# A nanobody against a Subdoligranulum restriction endonuclease

We began with a nanobody of 118 residues, modelled against the strands, loops and neighbouring helices of a restriction endonuclease from Subdoligranulum sp. APC924/74. Every structure and every effect described here came from computation rather than measurement.

The target, possibly a single domain of the enzyme: MQNKLAAVDAMDGHEFEYFCAELLKENGFVNVEVTQASGDFGVDVLAEKDGVTYAVQCKCYSDKVGNHAVQEATSGAQYYHRMVAVVLTNSTFTPAAIETAQKTNVLLWDREKLKEMMA

The starting binder: QVQLQESGGGLVQPGGSLRLSCAASGSTSSIALMGWYRQVPGKERELVATIFNDGRTHFADSARGRFTISRGNAKNTVYLQMNNLKPEDTAVYYCWSLRIFYDIDGTWGQGTQVTVSS

Computed backbone of the complex, before any changes:
Amino acid sequence: MQNKLAAVDAMDGHEFEYFCAELLKENGFVNVEVTQASGDFGVDVLAEKDGVTYAVQCKCYSDKVGNHAVQEATSGAQYYHRMVAVVLTNSTFTPAAIETAQKTNVLLWDREKLKEMMA
Amino acid sequence: QVQLQESGGGLVQPGGSLRLSCAASGSTSSIALMGWYRQVPGKERELVATIFNDGRTHFADSARGRFTISRGNAKNTVYLQMNNLKPEDTAVYYCWSLRIFYDIDGTWGQGTQVTVSS
Repeated sequence: MQNKLAAVDAMDGHEFEYFCAELLKENGFVNVEVTQASGDFGVDVLAEKDGVTYAVQCKCYSDKVGNHAVQEATSGAQYYHRMVAVVLTNSTFTPAAIETAQKTNVLLWDREKLKEMMA
Repeated sequence: QVQLQESGGGLVQPGGSLRLSCAASGSTSSIALMGWYRQVPGKERELVATIFNDGRTHFADSARGRFTISRGNAKNTVYLQMNNLKPEDTAVYYCWSLRIFYDIDGTWGQGTQVTVSS
């Protein structure tokens, strides 16, 4: 597991987006698509599971992910008409990101969740 | 650490109504949305309706116009009001929730049987 995580931590943003798409497929998500439209819409992967549609913002950072990523995920979910917005990261979230996610009902999948998905 | 308990299922005549309740307990402060699925034996679970903490709702086509979803005053209880019930609505109804943290699959209740029969 630790060697797999070190490889993930070394990815650039594009590599991480495709890694996350494959990871979602391995975890039972269907209709998984890496977005090719404007990156300005704040989400990188579209997916579905059990009839629920997801818009996923993927952040590969060495530092904690801030609330701006949560706001981007919300906007992207609206643009792509998805029910649920998610930020998925190899890292952790700042207190501000957590507060924003709670206020906007954005799911946060941090490093511990990423590890669970990779197992 | 969320537990969900459904109630309100039972036998009803075609055209009748039932109100399902789902009470959440445990670590409920981080729940982002709750909802209902239903399952007919031998088939996959089908999404029926969801409600977010901010009041947004979503309905499957089969439920639109006949079912409503609402939240109780304490916000840890969700209701599914089912009107004009049809034999096709016969299923086990499961409450479901997603938390903001650590939830990919969500949390499922044990289910409550709804039977629509003359």

Numbering runs sequentially along each chain and follows no antibody scheme.

The binder's CDR3 lay along a target strand, with binder Ile100 hydrogen-bonded backbone to backbone with target Leu108. Further along, binder Ile104 rested in a largely hydrophobic patch, and binder Asp105 formed a salt bridge with target Lys49. CDR1 and CDR2 covered the region of target Met83, Val84 and Asn105, while Tyr37 of the binder's framework reached target Asp50. Each round tried one replacement on the running best, which at first was this design.

## The binder's three loops

Round 1 was Tyr102Val, in CDR3. When this replacement was made, predicted binding went down. The tyrosine had hydrogen-bonded to target Asp110 and leaned on target Lys113. Valine kept only a backbone hydrogen bond to that lysine, presumably lacking both the reach and the polar tip for the rest.

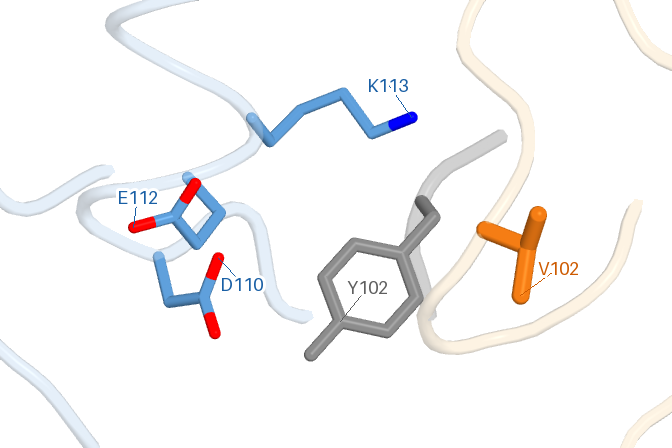
Tyr102Val beside target Asp110, Glu112 and Lys113, with the old side chain in gray, the new one in orange and target residues in blue. These views use one predicted model apiece and draw its polar contacts as dashes; the text counts only contacts that most of the models share.

Round 2 gave us the Leu33Asn variant, which was predicted to bind far less readily than the running best. This CDR1 leucine had only grazed target Val84, yet with asparagine the complex could not be modelled reliably. So light a contact hardly explained the loss; perhaps the leucine supported the loop's own shape.

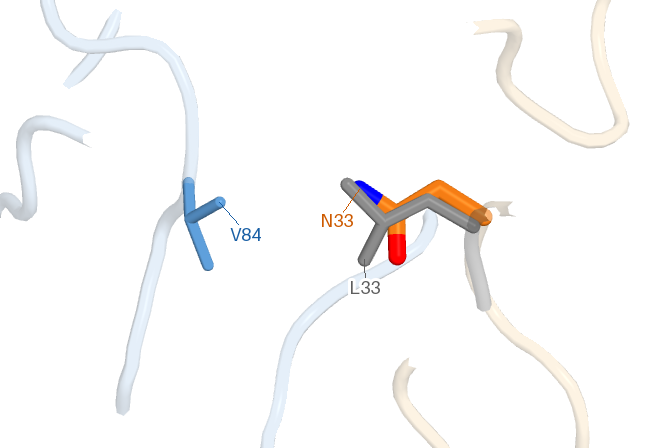
Leu33Asn, shown with target Val84.

In round 3 the binder was changed by Phe101His, and what followed was weaker computed binding. Both rings, at this CDR3 position, lay against target Ile98 and Leu108. Elsewhere, binder Asn53 gained a hydrogen bond to target Asn105, and binder Ile100 lost its packing against target Leu108. The more polar histidine was probably a poorer partner for two aliphatic side chains.

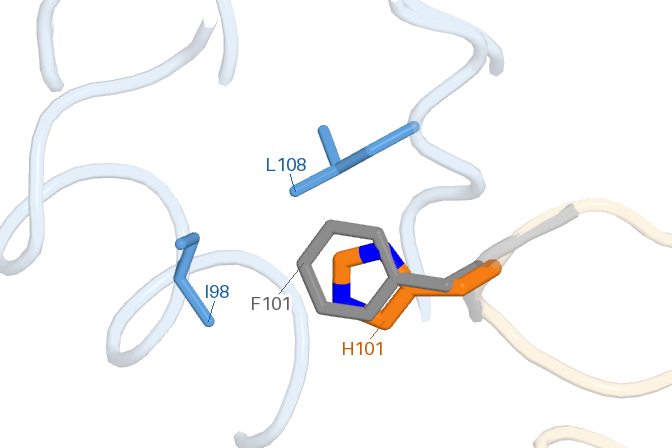
Phe101His, shown with target Ile98 and Leu108.

In the Arg56Phe variant of round 4, the modelled interaction was weakened. The CDR2 arginine had brushed target Met83, Thr104 and Asn105, whereas phenylalanine found no lasting partner. Binder Asn53 and Ile100 changed contacts just as in round 3. A flexible, polar side chain may have suited this edge of the interface better than a hydrophobic ring.

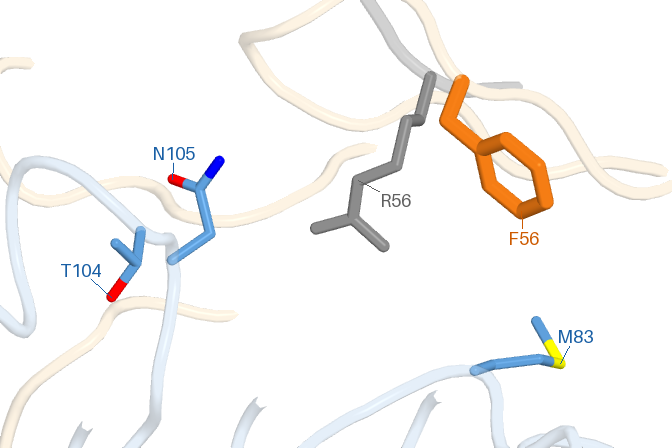
Arg56Phe near target Met83, Thr104 and Asn105.

By computation, Ile104Val in round 5 left affinity about where it was. Valine, one carbon smaller but still branched at the beta carbon, kept this CDR3 position against target Phe29, Trp109, Lys113 and Met117. The patch apparently tolerated the trimming, but with no clear gain, isoleucine stayed.

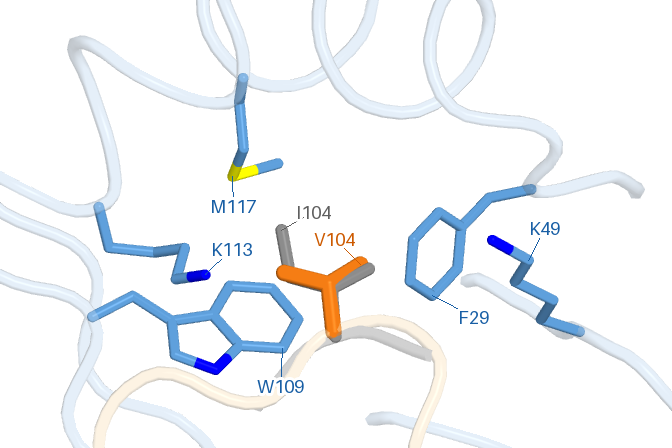
Ile104Val among target Phe29, Lys49, Trp109, Lys113 and Met117.

## Around the target's Asn105 loop and Leu108 strand

When Ala32Leu was made in round 6, predicted binding fell sharply. Both side chains, in CDR1, touched target Asn105, and binder Phe52 even gained contact with target Met83. The contacts alone did not account for the drop, though there may have been too little room for leucine to sit comfortably.

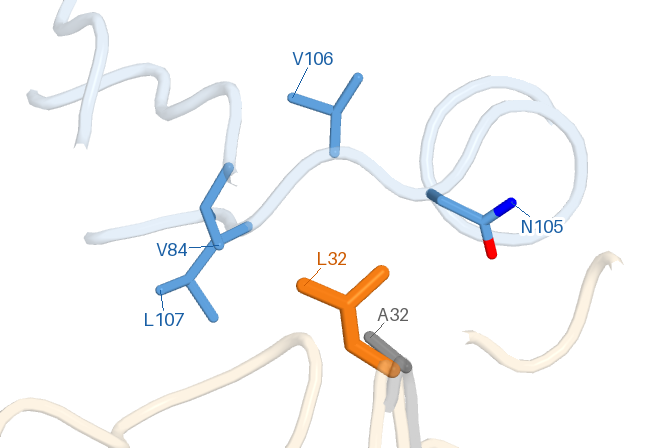
Ala32Leu beside target Val84, Asn105, Val106 and Leu107.

Round 7 produced the Ile100Ser variant, expected to associate less readily than the running best. The backbone bond from CDR3 to target Leu108 survived, but the side-chain packing against target Ala101, Gln102 and Leu108 disappeared. A small polar residue probably left that surface uncovered, and a new contact between binder Phe52 and target Met83 did not make up for it.

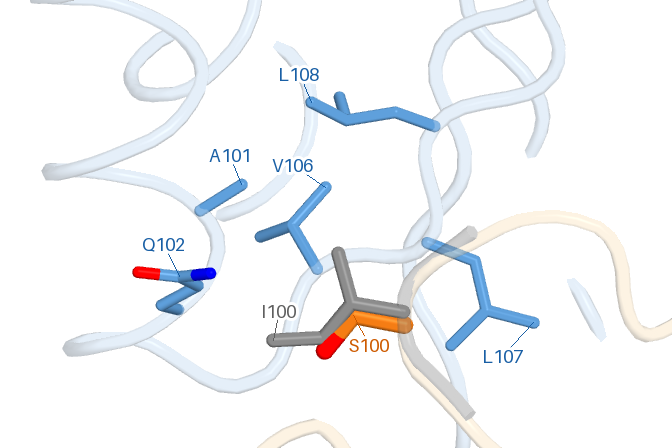
Ile100Ser with target Ala101, Gln102, Val106, Leu107 and Leu108.

Round 8 changed the binder by Ile100Leu, and the predicted result was impaired binding. Leucine kept the backbone bond and the contact with target Gln102, but traded packing on target Ala101 and Leu108 for Asn105, Val106 and Leu107. Target Asn105 also lost its contact with binder Ala32 and gained a hydrogen bond from binder Asn53. Since the two side chains are isomers, shape seemed to matter as well as hydrophobicity.

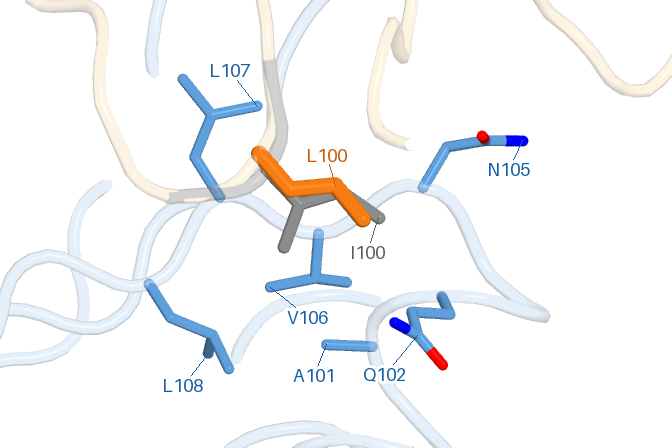
Ile100Leu with target Ala101, Gln102 and Asn105 through Leu108.

In round 9's Leu33Phe variant, the computed interaction was greatly weakened. The ring pressed against target Val84, which leucine had only skimmed, so closer contact brought no benefit. With both a polar and a larger aromatic replacement faring badly, the likely requirement was leucine's particular fit within CDR1.

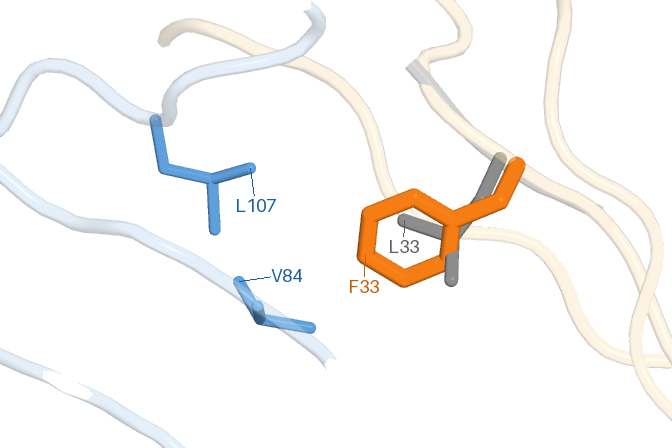
Leu33Phe beside target Val84 and Leu107.

In silico, Ile100Pro in round 10 lowered affinity severely. No dependable bound arrangement emerged, so there were no new contacts to read. Proline lacks an amide hydrogen and restricts the backbone, and either feature could have disrupted the pairing that isoleucine had made with target Leu108.

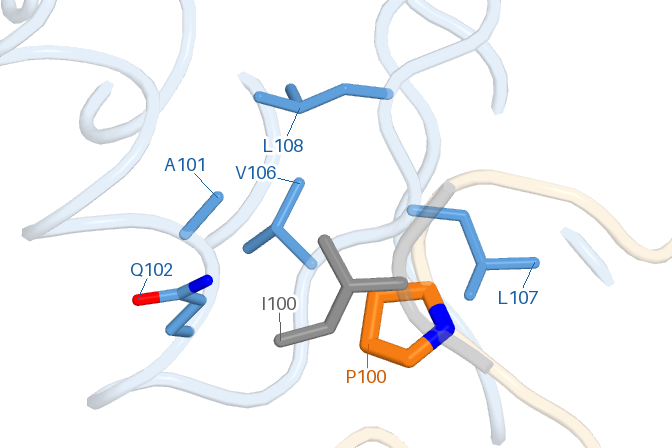
Ile100Pro with target Ala101, Gln102, Val106, Leu107 and Leu108.

With Asp103Met in round 11, predicted binding went down. The CDR3 aspartate had taken part in a backbone hydrogen bond with target Trp109; methionine lost it and made only glancing contact with target Trp109 and Lys113. Side chains influence backbone geometry, and aspartate may have helped hold the loop in position.

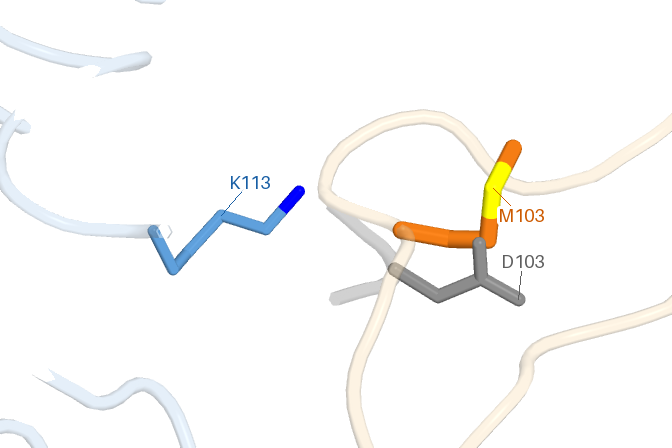
Asp103Met, shown with target Lys113.

## Target Met83 and the neighbouring strands

Round 12 brought the His58Tyr variant, predicted to bind about as readily as the running best. Either ring at this CDR2 position rested on target Met83, and binder Phe52 now joined in. Methionine commonly packs well against aromatic faces, which may explain the tolerance. Histidine was retained.

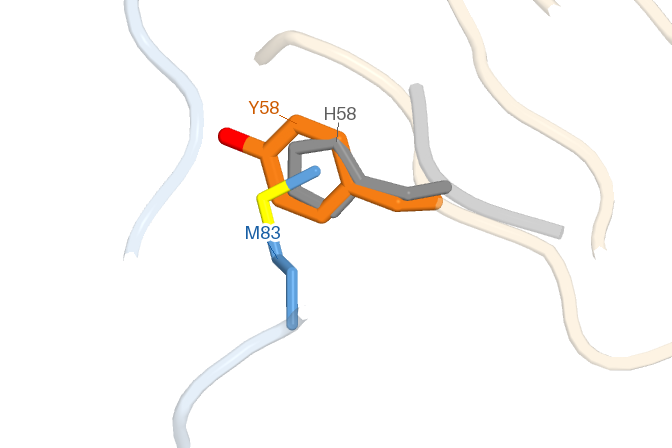
His58Tyr, shown with target Met83.

In round 13 the binder was altered by Ile100Arg, and a large loss of computed binding followed. Arginine preserved the backbone bond to target Leu108, but of isoleucine's packing partners it kept only target Gln102. Binder Ala32 also came away from target Asn105, while binder Phe52 picked up target Met83. A long, charged side chain seemed ill suited to this compact, mostly nonpolar site.

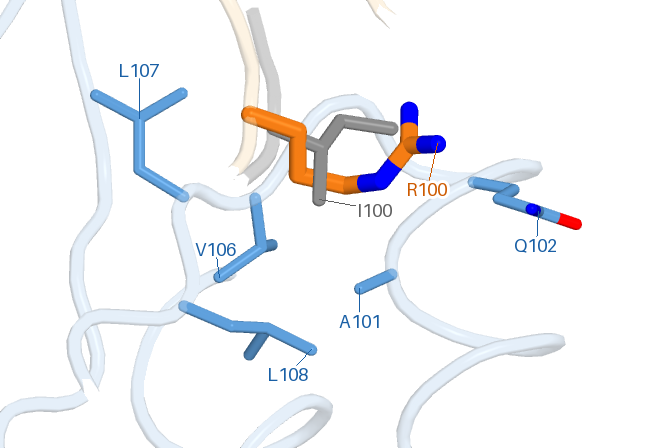
Ile100Arg with target Ala101, Gln102, Val106, Leu107 and Leu108.

In the Ala32Tyr variant of round 14, the predicted interaction was much weaker. Alanine had sat against target Asn105, but with tyrosine the binder could not be placed with any certainty. Together with the leucine result, this suggested that this spot in CDR1 had little space for bulk.

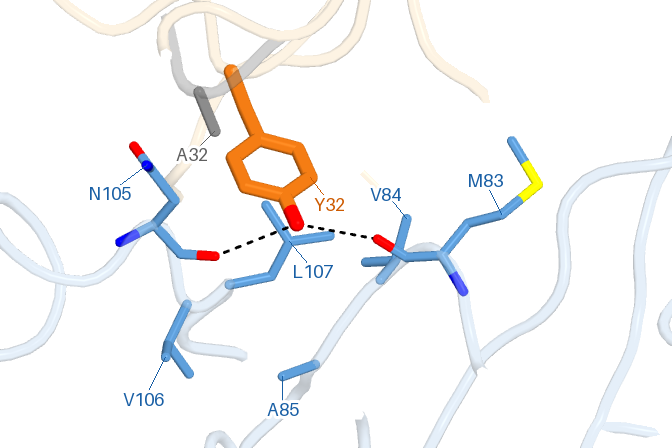
Ala32Tyr with target Met83 through Ala85 and Asn105 through Leu107.

Arg99Tyr, in round 15, was calculated to lower affinity. Both residues at this CDR3 position scarcely reached target Leu107. Binder Leu47, Phe52 and Asn53 gained contacts with target Gly51, Met83 and Asn105, respectively, so the contacts offered no clear reason for the decline. The starting design remained the running best.

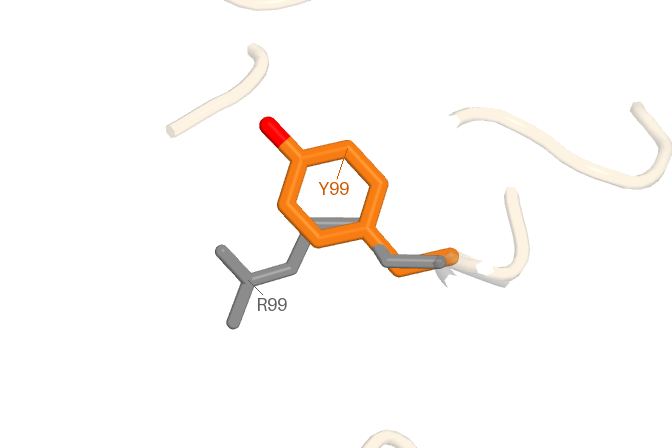
Arg99Tyr, with no target residue near enough to be drawn.

## The target's Asn27 and Lys113 helices, and Met83 again

When Asp105Tyr was made in round 16, predicted binding went up. The CDR3 aspartate's salt bridge with target Lys49 gave way to a tyrosine that packed against target Lys49 and Asn27 and hydrogen-bonded to the latter. Binder Ile104 gained contact with target Glu116, while binder Tyr102 lost its backbone bond to target Lys113. Surface salt bridges often contribute little because water competes for the charges, so a ring offering both packing and a hydrogen bond was plausibly worth more. This variant became the running best.

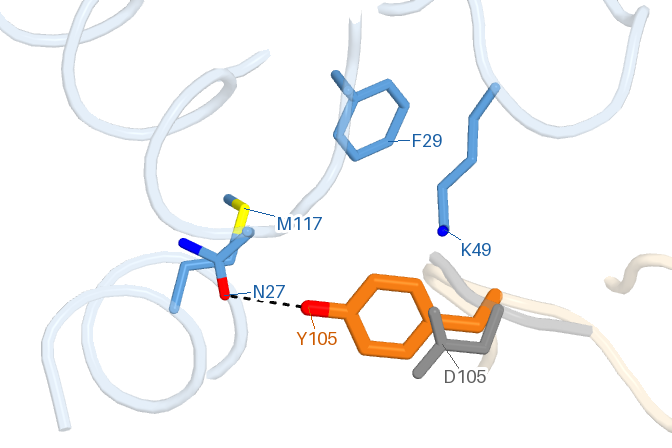
Asp105Tyr among target Asn27, Phe29, Lys49 and Met117.

Round 17 changed that new running best by His58Trp, with essentially no net effect on modelled binding. Tryptophan lay on target Met83, as histidine had. Binder Leu47 gained contact with target Val52, and binder Thr50 lost its contact with target Met83. Ring size again seemed to matter little, and histidine stayed.

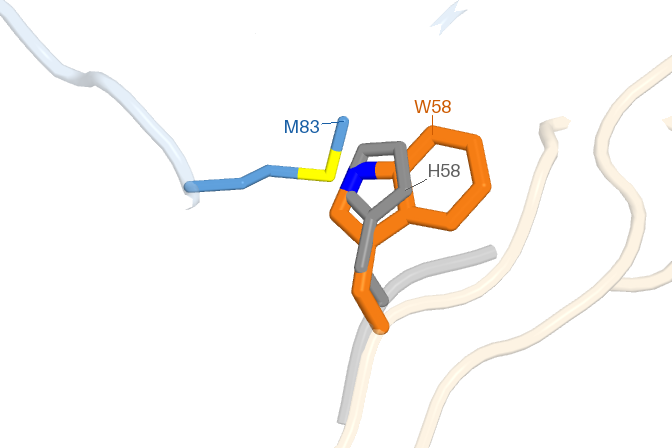
His58Trp, shown with target Met83.

In round 18's Ile104Leu variant, the predicted interaction was weakened relative to the running best. Leucine held on to target Trp109 and Met117 but let go of target Phe29, Lys113 and Glu116, although binder Tyr102 recovered its backbone bond to that lysine. Valine had been tolerated here in the starting design, so beta branching may have been what fitted the patch. Isoleucine was kept.

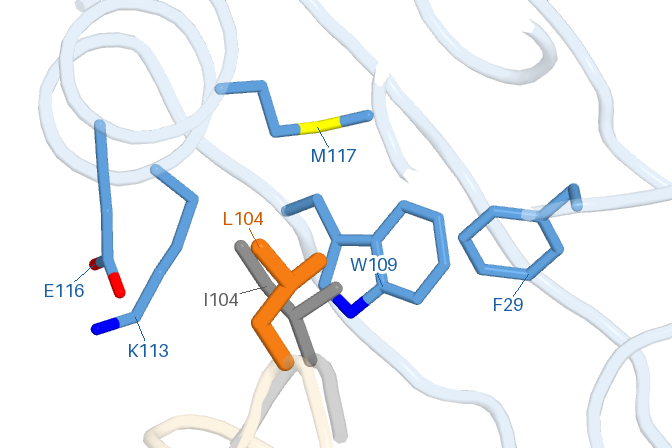
Ile104Leu among target Phe29, Trp109, Lys113, Glu116 and Met117.

In silico, Tyr102Arg in round 19 raised affinity. In the running best, this tyrosine had been left with only a faint touch on target Lys113. Arginine formed a salt bridge with target Asp110 and packed along target Asp110, Glu112 and Lys113, with backbone hydrogen bonds to target Leu108 and Lys113. Binder Phe101 also reached target Asp110, while binder Ile104 lost target Lys113 and Glu116. Length and positive charge, both absent in valine, probably suited this acidic spot. The replacement was carried forward.

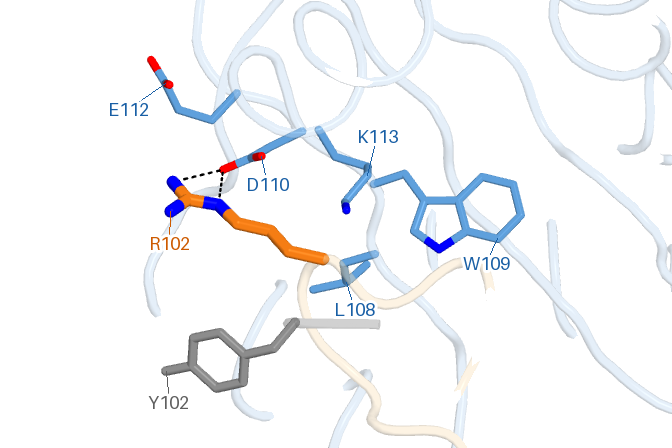
Tyr102Arg with target Leu108, Trp109, Asp110, Glu112 and Lys113.

## The whole interface

The best design overall carried Asp105Tyr and Tyr102Arg. It was predicted to bind far better than the start, and its interface was modelled with confidence.

Its sequence: QVQLQESGGGLVQPGGSLRLSCAASGSTSSIALMGWYRQVPGKERELVATIFNDGRTHFADSARGRFTISRGNAKNTVYLQMNNLKPEDTAVYYCWSLRIFRDIYGTWGQGTQVTVSS

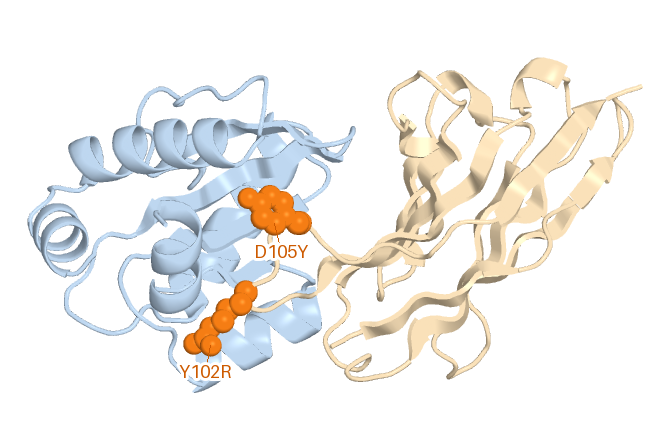
The whole final complex, with the target in pale blue, the binder in pale orange and the side chains from Tyr102Arg and Asp105Tyr as orange spheres.

So what did this target want from a binder? The predictions favored a CDR3 whose backbone paired with the strand at target Leu108 and Trp109, with closely fitted side chains around it. In the binder, that meant isoleucine at 100, phenylalanine at 101, aspartate at 103 and a beta-branched hydrophobic residue at 104. The gains came from arginine at binder position 102, facing target Asp110, and tyrosine at binder position 105, facing target Asn27 and Lys49.

Outside CDR3, the predictions favored keeping the binder's small Ala32 and its Leu33, and accepted each ring tried at position 58 against target Met83. They argued against bulk at binder position 32, asparagine or phenylalanine at 33, leucine at 104, and every replacement tried at 100, especially proline and arginine. They also disfavored the aromatic replacements of binder Arg56 and Arg99: a residue that hardly touched the target was not necessarily free to change.